Side-chain swaps in a nanobody against a TipAS domain protein

The target is a TipAS antibiotic-recognition domain-containing protein.

Target sequence: MSTEERQFTPEEEEYIRGCWDRTITKLVELFDGKTATDDPRALDTLAEHHGWIMEYWPIDFDMYIELGRFYVAFPEPYARFEAFRTGLADYVAEIVEAYARERRPQ

Starting nanobody, numbered sequentially like the target: QVQLVESGGGSVQAGGSLRLSCAASGRTSRIFLLAWFRQAPGKERENVAVIIQILGFTYYAESVKGRFTISRDNAKNTVYLQMNSLKPEDTAVYYCAAGRGVSIGLLQPDFYDYWGQGTQVTVSS

Co-folded model of the target and the binder:
């Protein structure tokens, strides 16, 4: 328990933020290519992101889904997606829901 | 098993500044969401600011945006609220709160698992 109280370094926080930026870039590419929101490539994009942040923030599947829902619904993150492409936030919201349906561990 | 202790409250004249601190102790390893709420007499407890530890995300209520800044010192397990340009309407008991997850409900008091006892802030005109 005490070892789980480790503070994140500025470098670790920068890495985690970079993972999110990289994920957004892939999501823009999928959106521009009109990739279906339940396509394996779209779902793999979220799975990769979750895997990268798990190295520093051990969140389970359900917590990751709630994080995704937060980013596509809360005003500031929503606006960030829309700044890349009109409609991107809603597109990503569909991917999050498809991911929740189709990739839940059994 | 998490304790939150606020400090830094007091009385100031309008236009003044205060810095609140919230020290967290106990089993803090799963605290990812820290927030400040406030409650004025006769009003519901309302969110003032939120910080998500690992993501560096911050949120501010519209009424305090540009005047208040939430920040953290992970080495001390402490969250701060810097309050500038204070107004009489900011008079309230300020509470620190901590949550074990992240959710769209992070502005709602019921989402938070741990609470401090509060610190009074009074702003006179």

All structures here, and all gains, losses and ties in binding, are computed rather than measured.

According to the prediction, the T58L variant binds about as well as the parent sequence, meaning the best design so far, which stays unchanged. Threonine and leucine at this CDR2 position both only graze target E76, so the swap probably has little to act on.

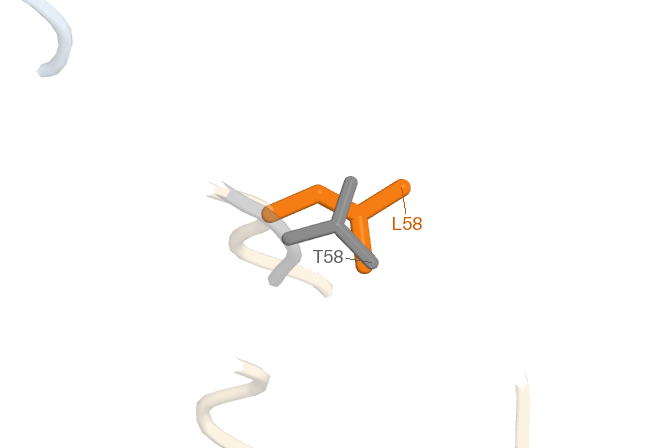
T58L is shown with the old side chain gray and the new one orange; target residues, blue in the close-ups, are too distant to appear here. Each close-up shows one of several predicted models, with close polar atoms joined by dashes; the text counts only contacts that most of the models share.

If L55I is tested, it should come out level with the parent sequence. Both isomers rest against target Y71, as suits a conservative hydrophobic swap in CDR2. The binder keeps L55.

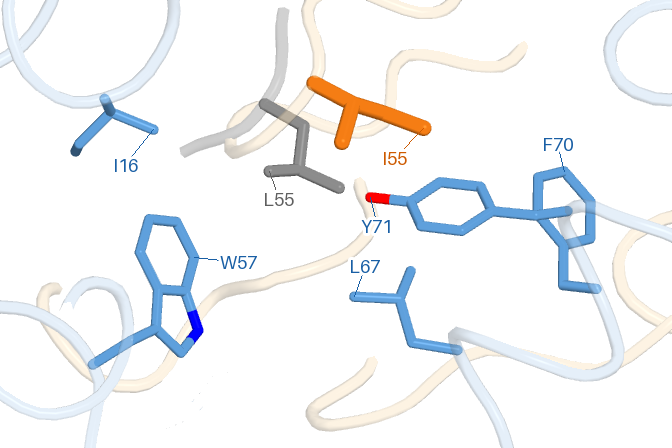
L55I is shown with target I16, W57, L67, F70 and Y71.

Should L106N be adopted, the target is expected to be held more weakly. The CDR3 leucine lies against target F70 and F74, whereas the variant cannot be placed reliably. A polar amide is probably a poor partner for those rings, and L106 stays.

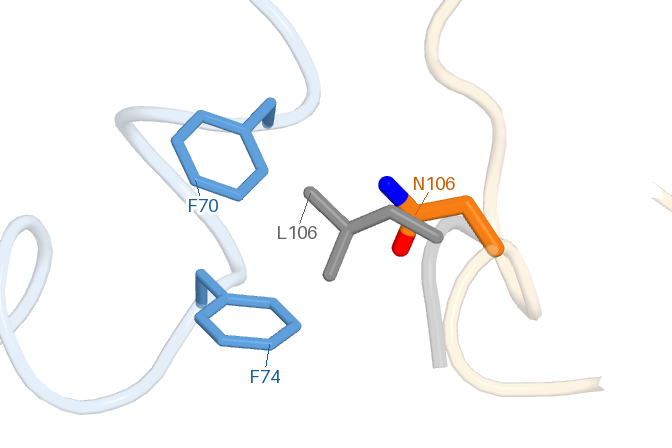
L106N is overlaid on the parent's pose beside target F70 and F74.

For V102F, the model expects binding to rise sharply. Valine in CDR3 touches target L67 and F70; phenylalanine keeps both and also reaches W57 and E66. Nearby, binder R100 and I104 gain backbone hydrogen bonds to target W57 and E66, respectively. The larger ring seems to fill hydrophobic space and settle the loop. V102F joins the parent sequence.

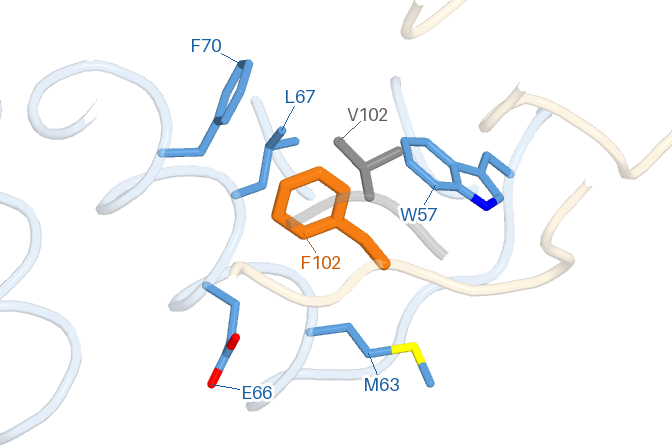
V102F is shown with target W57, M63, E66, L67 and F70.

Predicted binding after L55F is much weaker. Leucine now sits against target W20, W52 and Y71, while phenylalanine meets W52 and I53. The nanobody shifts, and its F102 loses target W57, suggesting that the ring is too bulky here. The swap is dropped.

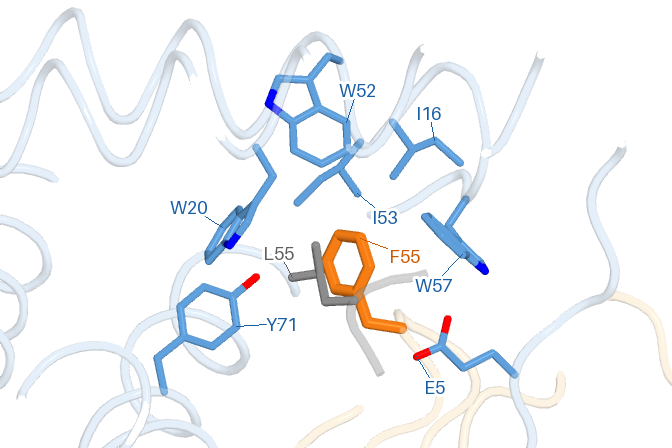
L55F is shown with target residues including W20, W52, I53 and Y71.

According to the prediction, the F32K variant binds far worse than the parent sequence. The CDR1 phenylalanine contacts target F8, Y56 and W57, of which lysine keeps only W57. Lost aromatic packing is the likely cost in this setting, and the variant is set aside.

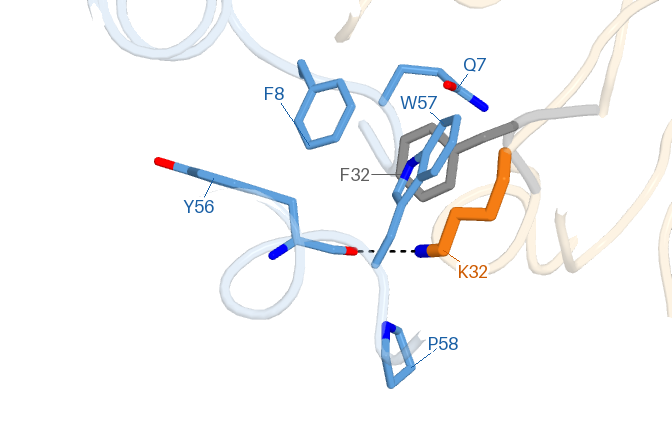
F32K is shown with target Q7, F8, Y56, W57 and P58.

If F32K, I54F and F111L are tested together, they should come out ahead of the parent sequence in predicted binding. In a shifted pose, binder K32 lies along target W57 and I59 and hydrogen-bonds to the P58 backbone. Binder F54, in CDR2, keeps isoleucine's contacts with target F8, I16, Y56 and W57 but gives up W52 and I53. CDR3 position 111 has no lasting contact before or after. The new pose may accommodate lysine better, though this variant cannot apportion credit. All three swaps carry forward.

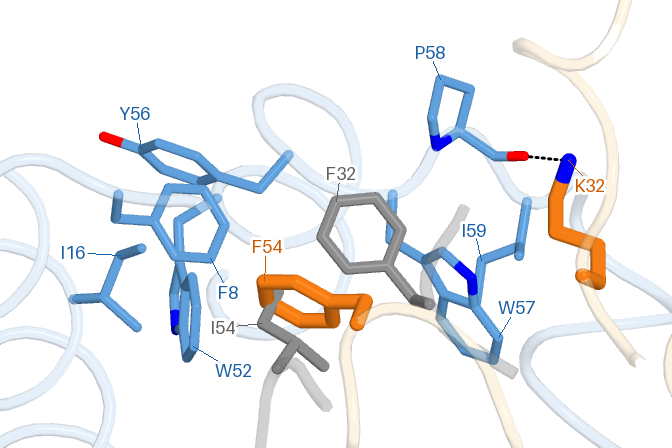
I54F and F32K are shown with target F8, I16, W52, Y56, W57, P58 and I59.

Should F54N, Y59N and F102Y be adopted, the predicted hold on the target will be far weaker. In the parent, binder F54 and F102 both touch target W57, and binder Y59 touches target F74. No dependable pose emerges with all three made more polar, so the loss cannot be assigned to one swap. None is kept.

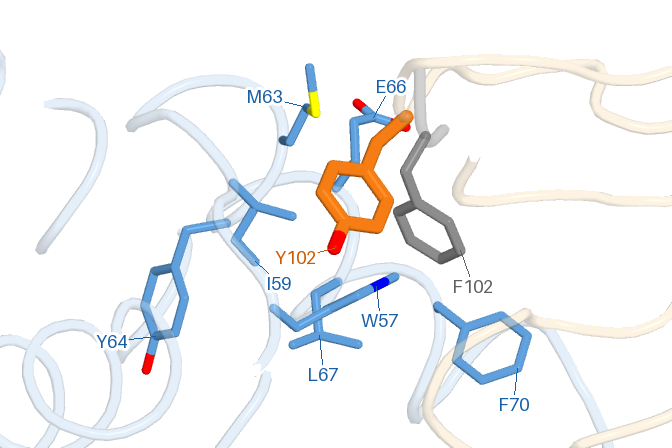
F102Y is overlaid on the parent's pose near target W57, M63, E66, L67 and F70.

For F54Y, F57A and T58N together, the model expects binding to fall steeply. The variant has no trustworthy pose and is discarded. Alanine removes the CDR2 ring that lay against target F70, E76, P77 and R80, while tyrosine brings a hydroxyl toward target F8, I16, Y56 and W57. Either could hurt; binder T58 had little contact to lose.

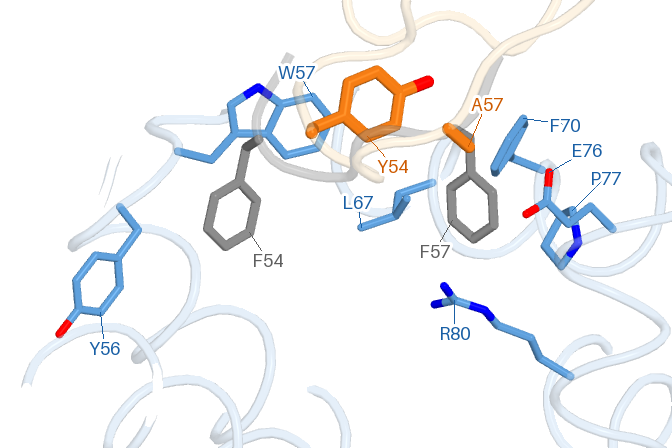
F54Y and F57A are overlaid on the parent's pose near target Y56, W57, F70, E76, P77 and R80.

Modelled binding after I51L, F54D and F102Y is much weaker, and the parent sequence stands. Binder I51 has no steady partner on the target, but aspartate at 54 puts a charge into hydrophobic surroundings. That is plausibly costly, although the pose is uncertain and the swap at 102 may contribute.

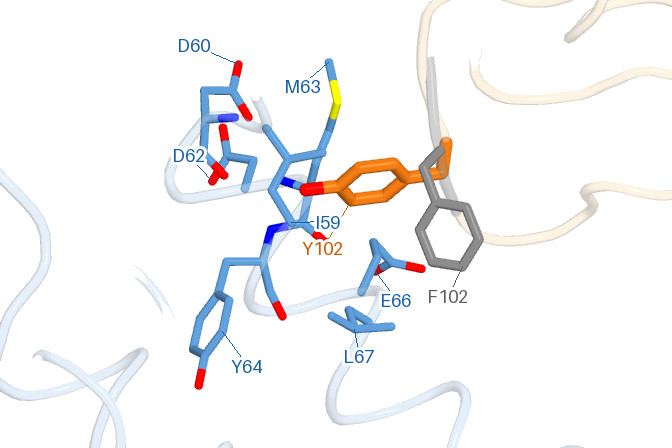
F102Y is overlaid on the parent's pose near target I59, M63, Y64, E66 and L67.

According to the prediction, the F57S variant binds worse than the parent sequence. Phenylalanine spans target F70, E76, P77 and R80, whereas serine only brushes F70. A small side chain apparently cannot cover this surface, so the binder keeps F57.

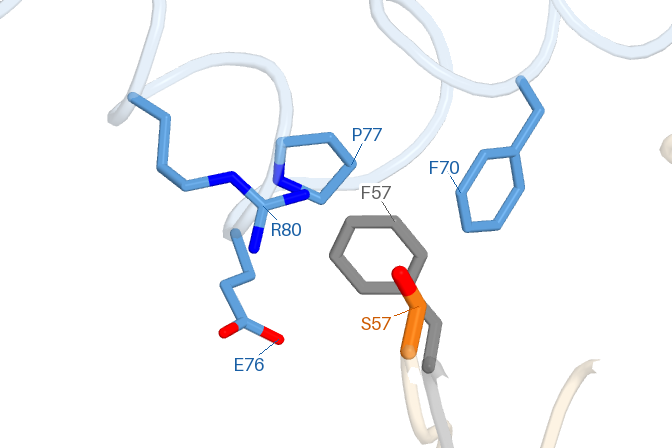
F57S is shown with target F70, E76, P77 and R80.

If Y59S is tested, it should come out about even with the parent sequence. Serine gives up most of the CDR2 tyrosine's contact with target F74, suggesting that this contact contributes little. With nothing gained, binder Y59 stays.

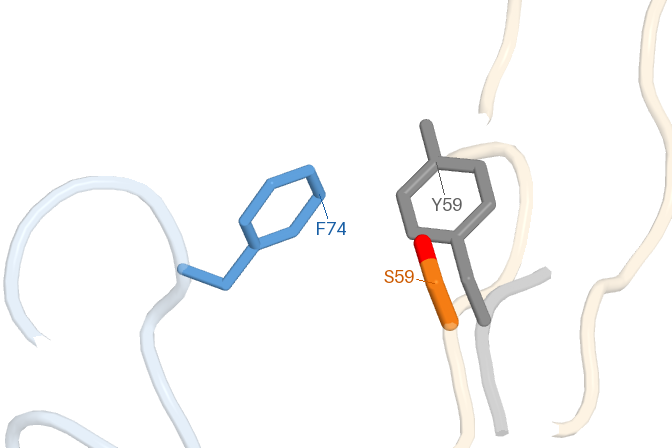
Y59S is shown with target F74.

Should L106M be adopted, the target is predicted to be held about equally tightly. Methionine keeps target F74 but loses F70, while binder S103 gains a hydrogen bond to target E66. A flexible hydrophobic chain appears acceptable, but leucine remains.

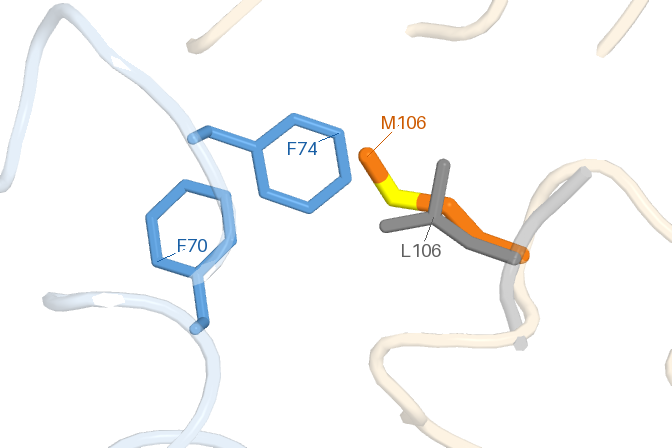
L106M is shown with target F70 and F74.

For F102Y alone, the model expects binding to fall a long way. Phenylalanine nestles among target W57, M63, E66, L67 and F70, and adding a hydroxyl leaves no reliable pose. The group may lack room or a hydrogen-bond partner. The swap is rejected, and it could by itself explain the losses in both combinations that contained it.

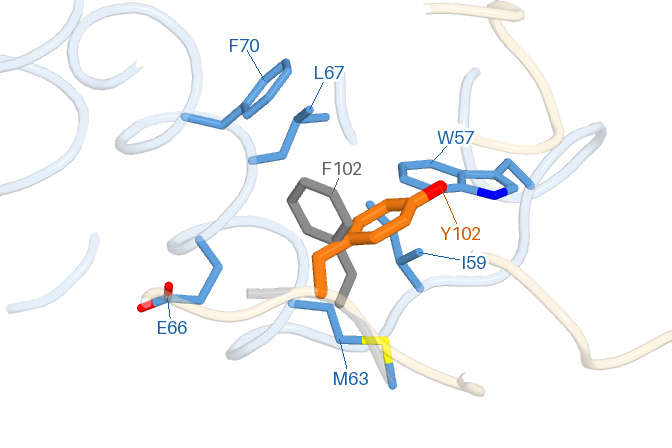
F102Y is overlaid on the parent's pose near target W57, I59, M63, E66, L67 and F70.

Computed binding after F54L is weaker. Leucine retains target F8 and W57 but loses I16 and Y56. The pose moves, and binder Q53 and L55 let go of target W57. Leucine seems to cover this patch less well than the ring, which is retained.

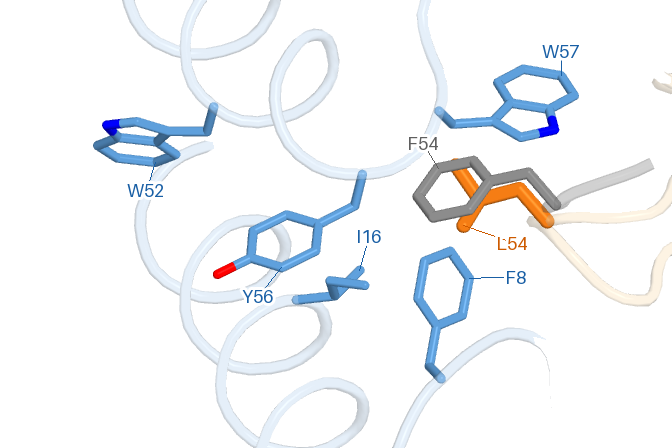
F54L is shown with target F8, I16, W52, Y56 and W57.

According to the prediction, the L106K variant binds far worse than the parent sequence. It finds no convincing pose and is dropped. Placing a charge where leucine met target F70 and F74 probably strips away its water with too little in return.

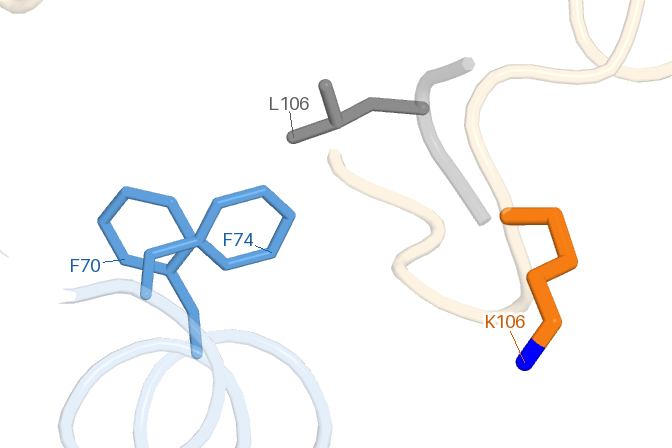
L106K is overlaid on the parent's pose beside target F70 and F74.

If L106F is tested, it should come out far behind the parent sequence. The ring still touches target F70 and F74, but the nanobody shifts: its I52 and Q53 lose target W57, and its F54 loses target F8, despite gains for binder L55. Shape therefore seems to matter alongside hydrophobicity, and L106 stays.

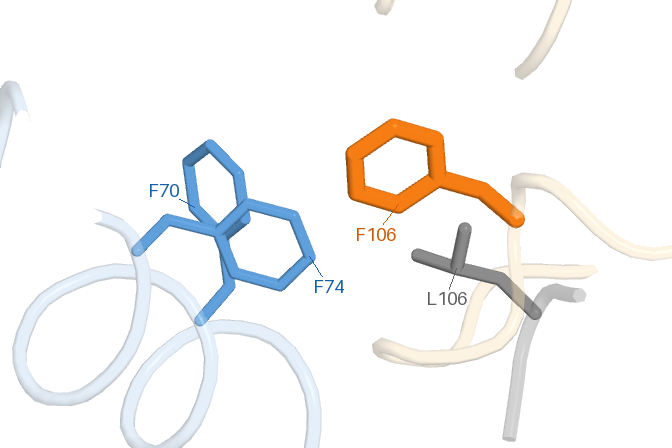
L106F is shown with target F70 and F74.

Should Q53P be adopted, the target is expected to be held more tightly. The local contacts do not explain this, since glutamine's backbone hydrogen bond to target W57 disappears and proline makes no stable contact. Proline may instead constrain CDR2 favorably: binder L55 gains target L67 and F70, and binder F57 trades target R80 for F74. Q53P enters the parent sequence.

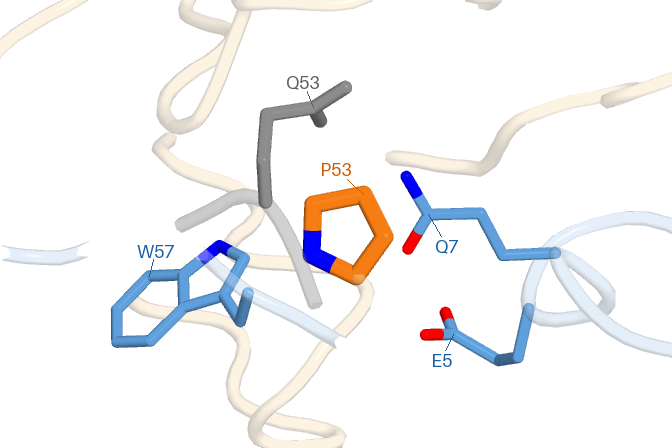
Q53P is shown with target E5, Q7 and W57.

For F54I, the model expects binding to fall markedly. Isoleucine keeps target I53, Y56 and W57 and adds I16, W52 and a backbone hydrogen bond to W20. However, it loses target F8, and binder L55 loses target F70. The contacts alone do not explain so large a drop, but this reversal isolates the value of phenylalanine in the current parent, which keeps F54.

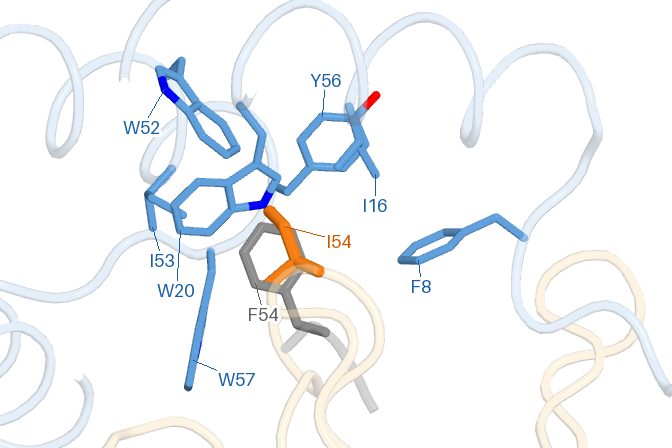
F54I is shown with target F8, I16, W20, W52, I53, Y56 and W57.

The best design overall carries F32K, Q53P, I54F, V102F and F111L. It is predicted to bind far better than the start, with a confidently modelled interface.

Final sequence: QVQLVESGGGSVQAGGSLRLSCAASGRTSRIKLLAWFRQAPGKERENVAVIIPFLGFTYYAESVKGRFTISRDNAKNTVYLQMNSLKPEDTAVYYCAAGRGFSIGLLQPDLYDYWGQGTQVTVSS

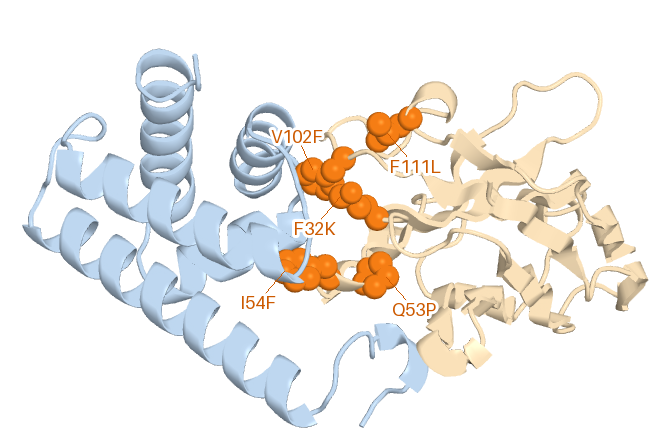
The final complex is shown with the target pale blue, the binder pale orange and side chains that differ from the start as orange spheres.

The predictions favor a binder that fits hydrophobic side chains closely around target W57, F70 and F74. Binder positions 102 and 54 do best with phenylalanine, the first against target W57, M63, L67 and F70, the second against target F8, Y56 and W57. Binder position 57 favors its ring over a small side chain. Positions 55 and 106 prefer medium, nonaromatic hydrophobes: leucine or isoleucine at 55, and leucine or methionine at 106.

In supporting roles, the predictions favor proline at binder position 53, and accept lysine at 32 only in the company of I54F and F111L. Positions 58 and 59 tolerate the single swaps tried. The choices to avoid are tyrosine at 102, aliphatic replacements for F54, polar or charged residues at 106, and phenylalanine at 55 or 106, where extra bulk appears to displace the rest of the interface.